An isoleucine in the last helix of the target marks the middle of the site, ringed by small residues and flanked by the polar start of the chain. The target is an HTH lysR-type domain-containing protein from the Terrabacteria group; such domains typically bind DNA. The binder is a helical minibinder.

No binding was measured in the laboratory: the structures are computed, and each effect was called from how favorably a structure prediction model judged the interface.

Target sequence: MLDERIVFFMTVVEEGSFSAAARKLLVSQPAVSQRVSALEAAVGAPLFDRSGYRPLPTETGRLLYEGVHAINLACDG

Starting binder sequence: DIFEFAENFKDEELKKILEEAVKNKKSVKEMFARARKYLENQGFDLENEEDKKEFYYLMFALLIAFIRARAKAEQQ

Backbone model:
């Protein structure tokens, strides 16, 4: 079972914004931002580059995203 | 807590797999392939529900440890 923080992170990557992820997850945008920030603290590095108009994954974020999908593909077939 | 578990792998072969993947900048998929082969050789049966659940947990822990180590190495 995936950690809730990882689920929120995955959704932000897939939706392309914190607000779109919040709408899909049926929570407030601050709740999404808080969960992602907690994940970044737990990992010890930023997962998003927030300098532009919309968030883009950092290299660390991309590795996490790709890794979660790789686990799901390998285990579920 | 999977993040705490990821700090202290006790399995020496999983630690070696992790360390080599970080040092040589291997892909996450390559690291997982080695770890899966190792665990299956140790008797993990992915058709067994408890083994499958533990396998997922170990792979996520390995992923967390990998991205932490990669992020730290880039700060050097």

The isoleucine is I71. In the starting model, binder residues F32 (helix 3) and Y56, M59, F60 and L63 (helix 4) all lay against it. Binder F3, in helix 1, covered target R5, L39 and A42. Each mutant below was built on the best design so far.

## Mutant 1: positions 56 and 60

Predicted binding to the target under Y56→M and F60→Q, both in helix 4, was improved, and both edits were carried forward. Y56 had touched target I71 and C75; M56 kept these and added L2. F60 had rested on L2, V68 and I71, whereas Q60 gave up V68, reached I6 and hydrogen-bonded to the backbone of M1 and D3. A polar side chain probably suits the exposed backbone at the target's start, though the two edits were not separated.

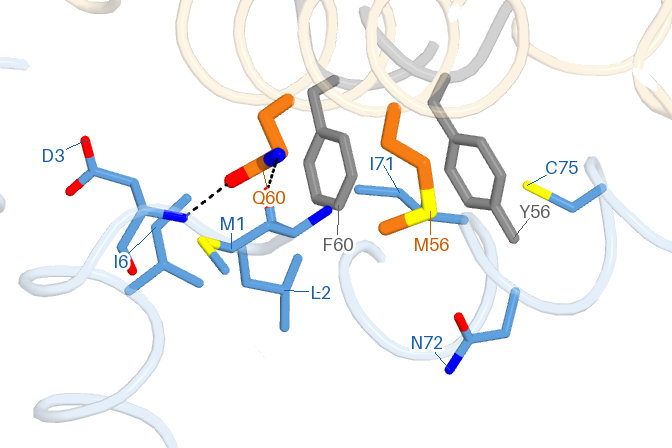
Close-up of Y56→M and F60→Q, with the old side chains gray, the new ones orange and target residues including M1, L2, D3 and I71 blue. Only one of the repeated predictions is pictured each time, with dashes for its possible hydrogen bonds; a bond that most other predictions lack is treated as absent in the text.

## Mutant 2: positions 3 and 60

Binding after F3→L (helix 1) and Q60→K (helix 4) was predicted to be far weaker, so neither was kept. F3 had covered target R5, L39 and A42; L3 held only A42. K60 formed a salt bridge with D3 but lost the backbone hydrogen bonds and the contacts with L2, I6 and I71. One likely factor is that leucine, smaller and not aromatic, filled less of the space at position 3.

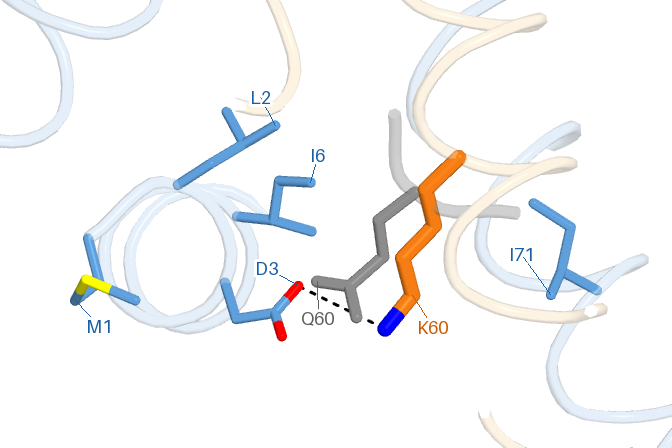
Close-up of Q60→K beside target residues M1, L2, D3, I6 and I71.

## Mutant 3: positions 2, 46 and 63

Tried I2→Q (helix 1), L46→Q (the loop before helix 4) and L63→K (helix 4); binding to the target dropped sharply, per model, and the best design so far stood. Before the edits, I2 touched target D3, L46 lightly met A74 and C75, and L63 lay against L64, G67 and V68. The model could not place any of the three new side chains reliably. A charged lysine is probably a poor match for the greasy patch around L64 and V68, but the edits came as a set.

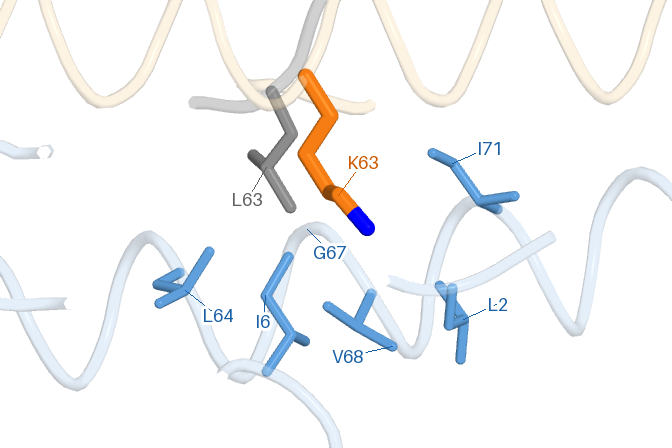
Close-up of L63→K beside target residues L64, G67, V68 and I71.

## Mutant 4: positions 32, 36, 46 and 63

Taken together, F32→L and R36→Y in helix 3, L46→F in the loop and L63→I in helix 4 appeared to disfavor binding in the prediction, and none was carried forward. L32 exchanged contacts with target A70, I71 and A74 for one with G67. I63 kept its old partners and gained I71. R36 had hydrogen-bonded to the backbone of A74, but Y36 found no lasting partner, nor did F46. The lost anchor at A74 may have outweighed the gain at I71.

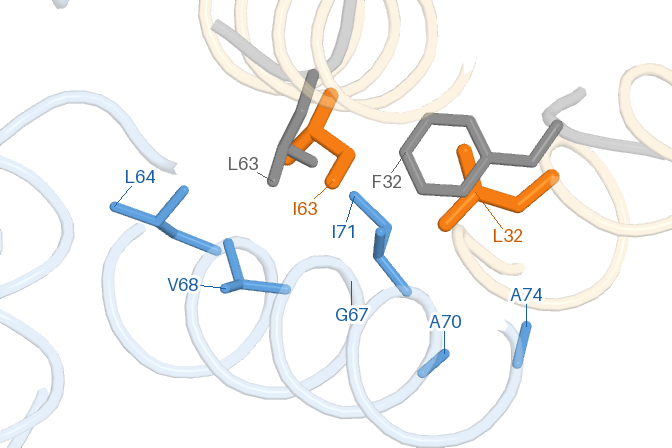
Close-up of F32→L and L63→I beside target residues including G67, V68, I71 and A74.

## Mutant 5: positions 2, 28 and 63

The predicted outcome of I2→P (helix 1), V28→A (helix 3) and L63→G (helix 4) was a loss of binding to the target, and the best design so far was unchanged. P2 only grazed target D3, and A28 kept light contact with G67 and A70 but not L63. G63 met nothing steadily where L63 had covered L64, G67 and V68. Glycine has no side chain to fill that greasy patch, a plausible contributor to the loss.

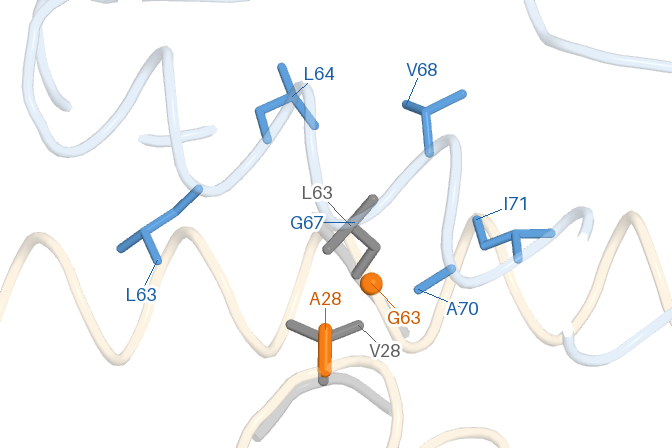
Close-up of V28→A and L63→G beside target residues including L63, L64, G67 and V68.

## Mutant 6: positions 28, 32 and 67

Predicted binding to the target under V28→I and F32→L in helix 3 and I67→D in helix 4 was impaired, and the edits were dropped. I28 sat more firmly on target L63 and G67, while L32 kept A70 and I71 but not A74. I67 had rested against V43, L63 and L64; D67 retained only V43. A negative charge is likely unwelcome among those hydrophobic side chains.

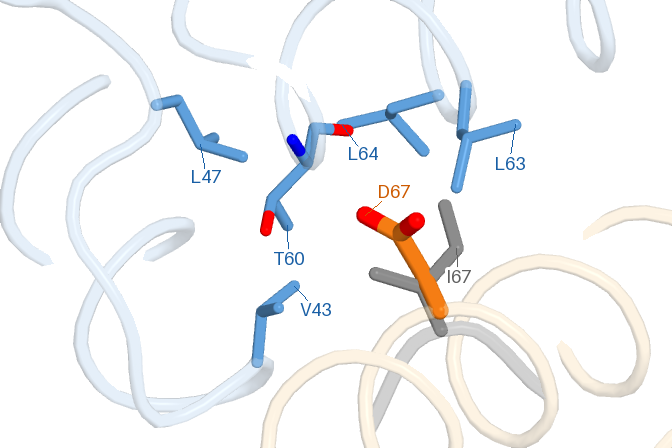
Close-up of I67→D beside target residues V43, T60, L63 and L64.

## Mutant 7: positions 3, 9, 32 and 36

Binding after F3→Y (helix 1), F9→I (a loop), F32→L and R36→K (both helix 3) was predicted to be stronger, and all four edits were carried forward. Y3 kept target R5, L39 and A42 and added a hydrogen bond to D3. L32 met G67 and I71, K36 lay against A74 without the arginine's hydrogen bond, and position 9 touched nothing before or after. The tyrosine hydroxyl, which adds polarity without losing the aromatic ring, may have helped, but no single edit can be credited.

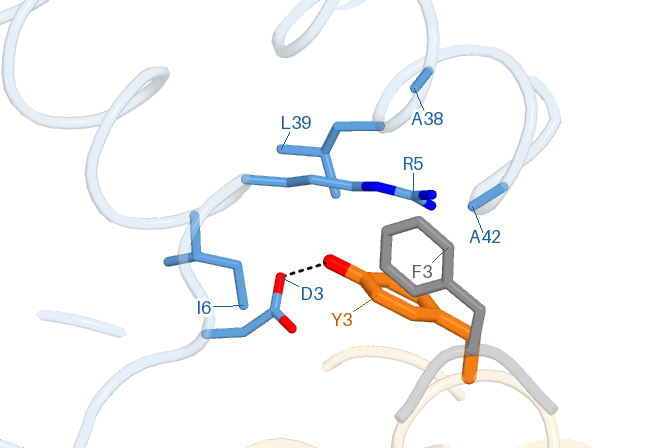
Close-up of F3→Y beside target residues D3, R5, L39 and A42.

## Mutant 8: positions 46 and 67

Tried L46→Q (loop) and I67→W (helix 4); binding to the target fell a long way, per model, and the best design so far remained. Q46 gained target C75. W67 kept V43 and L63, lost L64 and reached T60. Elsewhere, Y3 switched its hydrogen bond from D3 to R5. Tryptophan is probably too bulky for the space isoleucine had occupied.

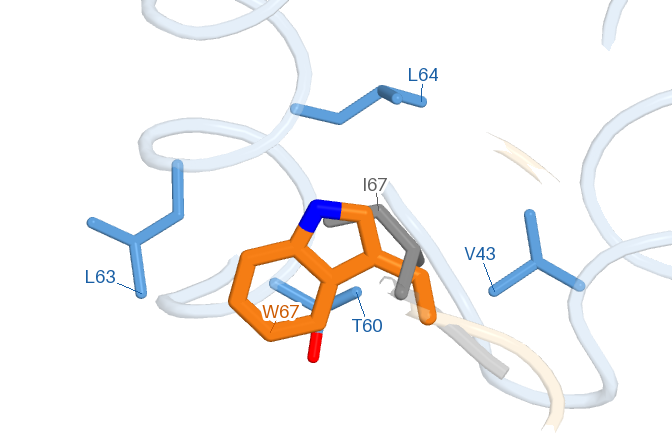
Close-up of I67→W beside target residues V43, T60, L63 and L64.

## Mutant 9: positions 1, 29 and 67

Taken together, D1→S (the loop at the binder's start), K29→N (helix 3) and I67→V (helix 4) appeared to favor binding in the prediction, and all three were carried forward. S1, like D1, had no steady partner. N29 made light contact with target E66 and A70, where K29 had made none. V67 held the same three partners as I67: V43, L63 and L64. These small changes do not explain the gain.

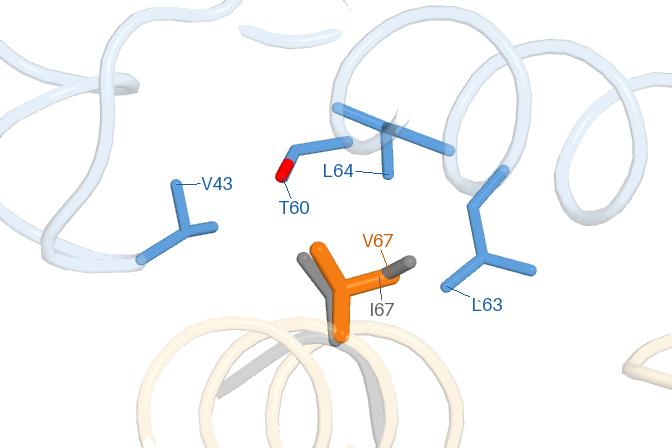
Close-up of I67→V beside target residues V43, T60, L63 and L64.

## Mutant 10: positions 28, 32, 60 and 63

The predicted outcome of V28→M and L32→R in helix 3 and Q60→E and L63→V in helix 4 was a severe loss of binding to the target, so the best design so far stayed. M28 lost target E66, R32 traded G67 and I71 for A70, and V63 lost L64 and V68. E60 gave up L2 and the hydrogen bonds to the backbone of M1 and D3, keeping only I6. Its negative charge near the acidic D3 may have been one cost among several.

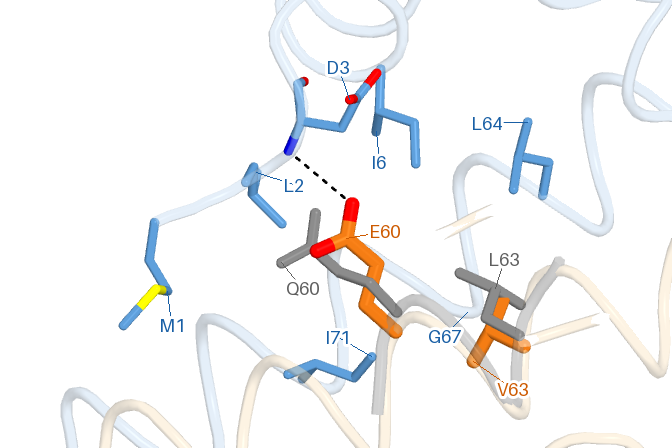
Close-up of Q60→E and L63→V beside target residues including M1, D3, L64 and I71.

## Mutant 11: positions 3, 68 and 75

Predicted binding to the target under Y3→H (helix 1), R68→I and Q75→T (both helix 4) was impaired, and nothing was kept. H3 lost every steady contact Y3 had made with D3, R5, L39 and A42. I68 still met V43 but not the backbone of A42, to which R68 had hydrogen-bonded. T75 lost a hydrogen bond to the backbone of G44. The combined loss of polar contacts probably mattered.

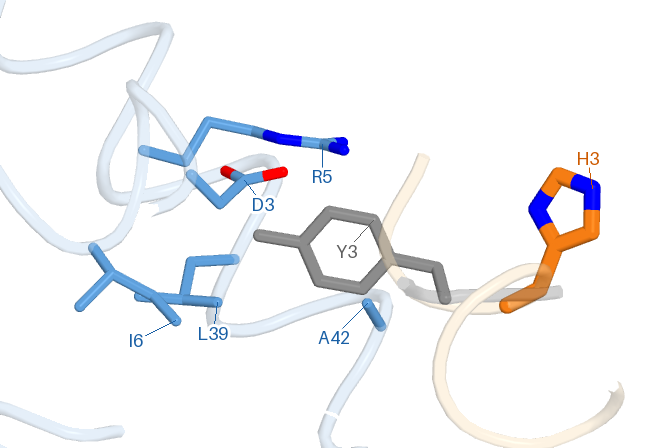
Close-up of Y3→H beside target residues D3, R5, L39 and A42.

## Mutant 12: positions 29, 46, 68 and 70

Binding after N29→H (helix 3), L46→M (loop), R68→W and R70→L (both helix 4) was predicted to be weaker, and the best design so far was retained. H29 settled on target E66 and M46 on C75. W68 kept V43 but not the hydrogen bond to the backbone of A42, and L70 had a looser hold on L63. The unedited Y3 also lost D3. Tryptophan could not replace arginine's charged, hydrogen-bonding group, a possible part of the loss.

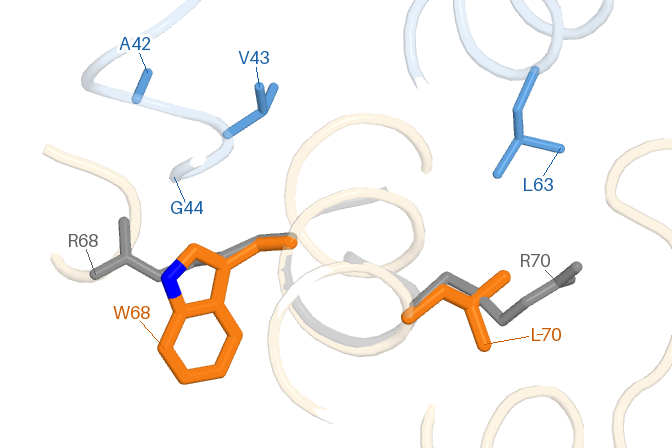
Close-up of R68→W and R70→L beside target residues A42, V43, G44 and L63.

## Mutant 13: positions 52 and 64

Tried K52→Y and I64→L, both in helix 4; binding to the target dropped, per model, and neither edit was adopted. Y52 exchanged target M1 for C75. L64 sat firmly on I6, where I64 had only brushed I6, L39, V43 and L64. F55 lost A74, and Y3 gained a hydrogen bond to R5 but pulled back from D3. These mixed shifts give no clear reason for the result.

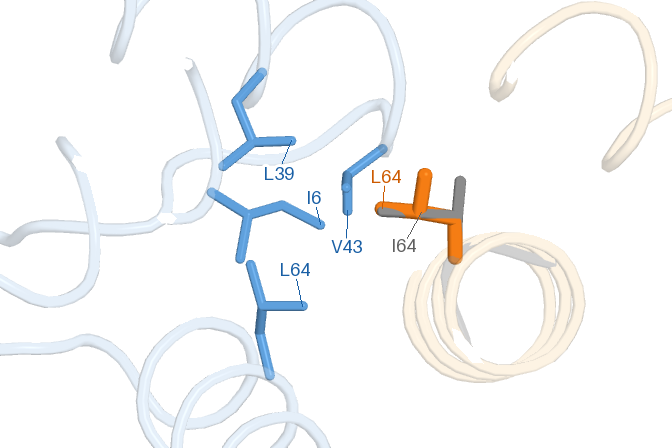
Close-up of I64→L beside target residues I6, L39, V43 and L64.

## Mutant 14: positions 3, 46 and 68

Taken together, Y3→R (helix 1), L46→V (loop) and R68→A (helix 4) appeared to disfavor binding in the prediction, and the best design so far was left as it was. R3 lost all of Y3's steady contacts, V46 lost a faint one with target A74, and A68 kept V43 but not the hydrogen bond to the backbone of A42. Repulsion between R3 and the target's own R5, both positive, may have contributed.

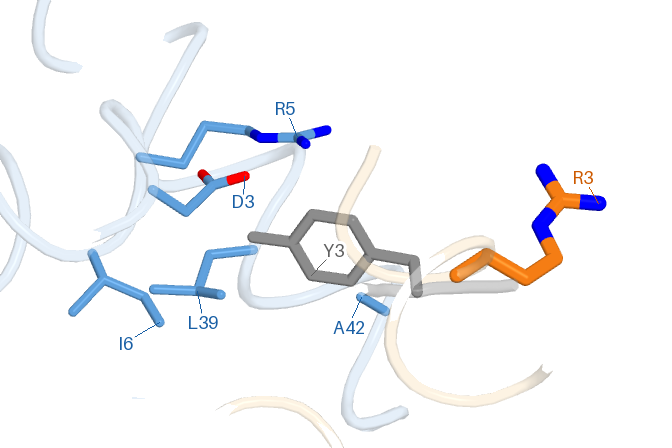
Close-up of Y3→R beside target residues D3, R5, L39 and A42.

## Mutant 15: positions 68 and 71

The predicted outcome of R68→N and A71→M, both in helix 4, was a loss of binding to the target, and neither was carried forward. N68 kept V43 and hydrogen-bonded to the backbone of both A42 and V43. M71 settled on A45, where A71 had only skimmed V43, A45 and T60. The contacts at the edited positions do not explain the loss; farther away, Y3 lost its contacts with D3.

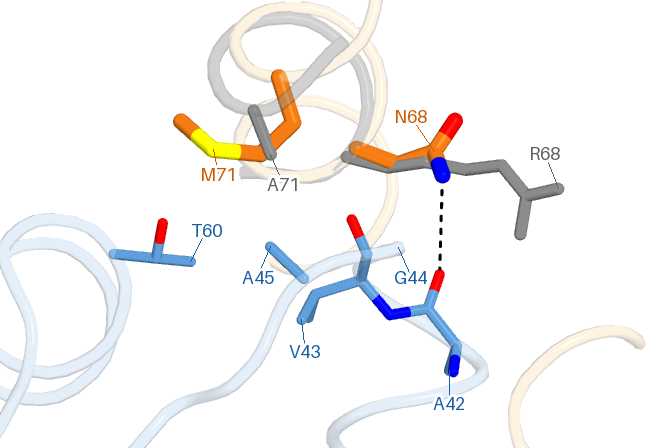
Close-up of R68→N and A71→M beside target residues A42, V43, G44 and A45.

## Mutant 16: positions 2, 44 and 69

Predicted binding to the target under I2→V (helix 1), F44→I (loop) and A69→E (helix 4) was preserved, with no real change, so the edits were not adopted. V2 kept I2's contact with target D3. Positions 44 and 69 had no steady partner before or after, which fits the flat result.

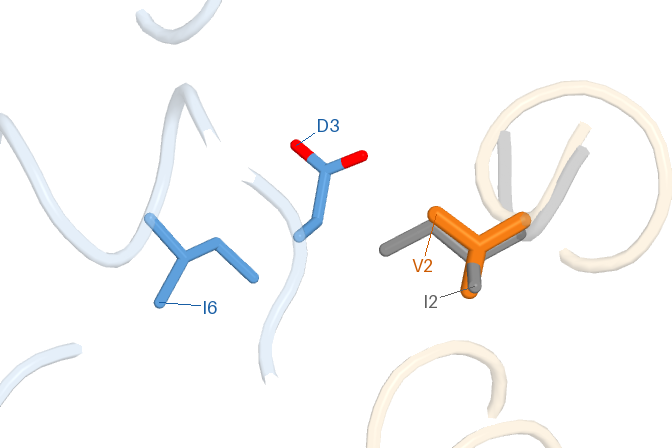
Close-up of I2→V beside target residues D3 and I6.

## The final design

The overall best was mutant 9, predicted to bind far better than the starting design, with a confidently modelled interface.

Final binder sequence: SIYEFAENIKDEELKKILEEAVKNKKSVNEMLARAKKYLENQGFDLENEEDKKEFMYLMQALLIAFVRARAKAEQQ

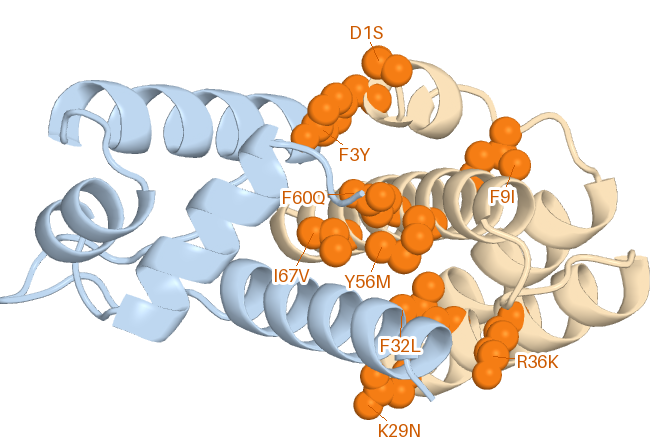
The whole final complex, with the target pale blue, the binder pale orange and the side chains that differ from the start shown as orange spheres.

## What this target wants from a binder

The predictions favor a greasy helix 4 with polar ends. Around target I71, L63 and L64, they favor L63 on the binder, with M56 and M59 nearby; lysine, isoleucine, glycine and valine at 63 all came in losing sets. Position 67 favors a compact aliphatic such as valine, and aspartate or tryptophan there is best avoided.

Near the target's first residues, the predictions favor neutral, hydrogen-bonding Q60 over lysine or glutamate. At position 3 they favor an aromatic ring with a hydroxyl: leucine, histidine and arginine all lost contacts there. R68, which reaches the backbone of A42, is worth keeping, since no replacement helped. At position 36, lysine beside A74 fared better than tyrosine. L32 appeared in both gaining and losing sets, so its own value is unsettled. Most edits were tested in groups, and these preferences remain computed expectations until binding is measured.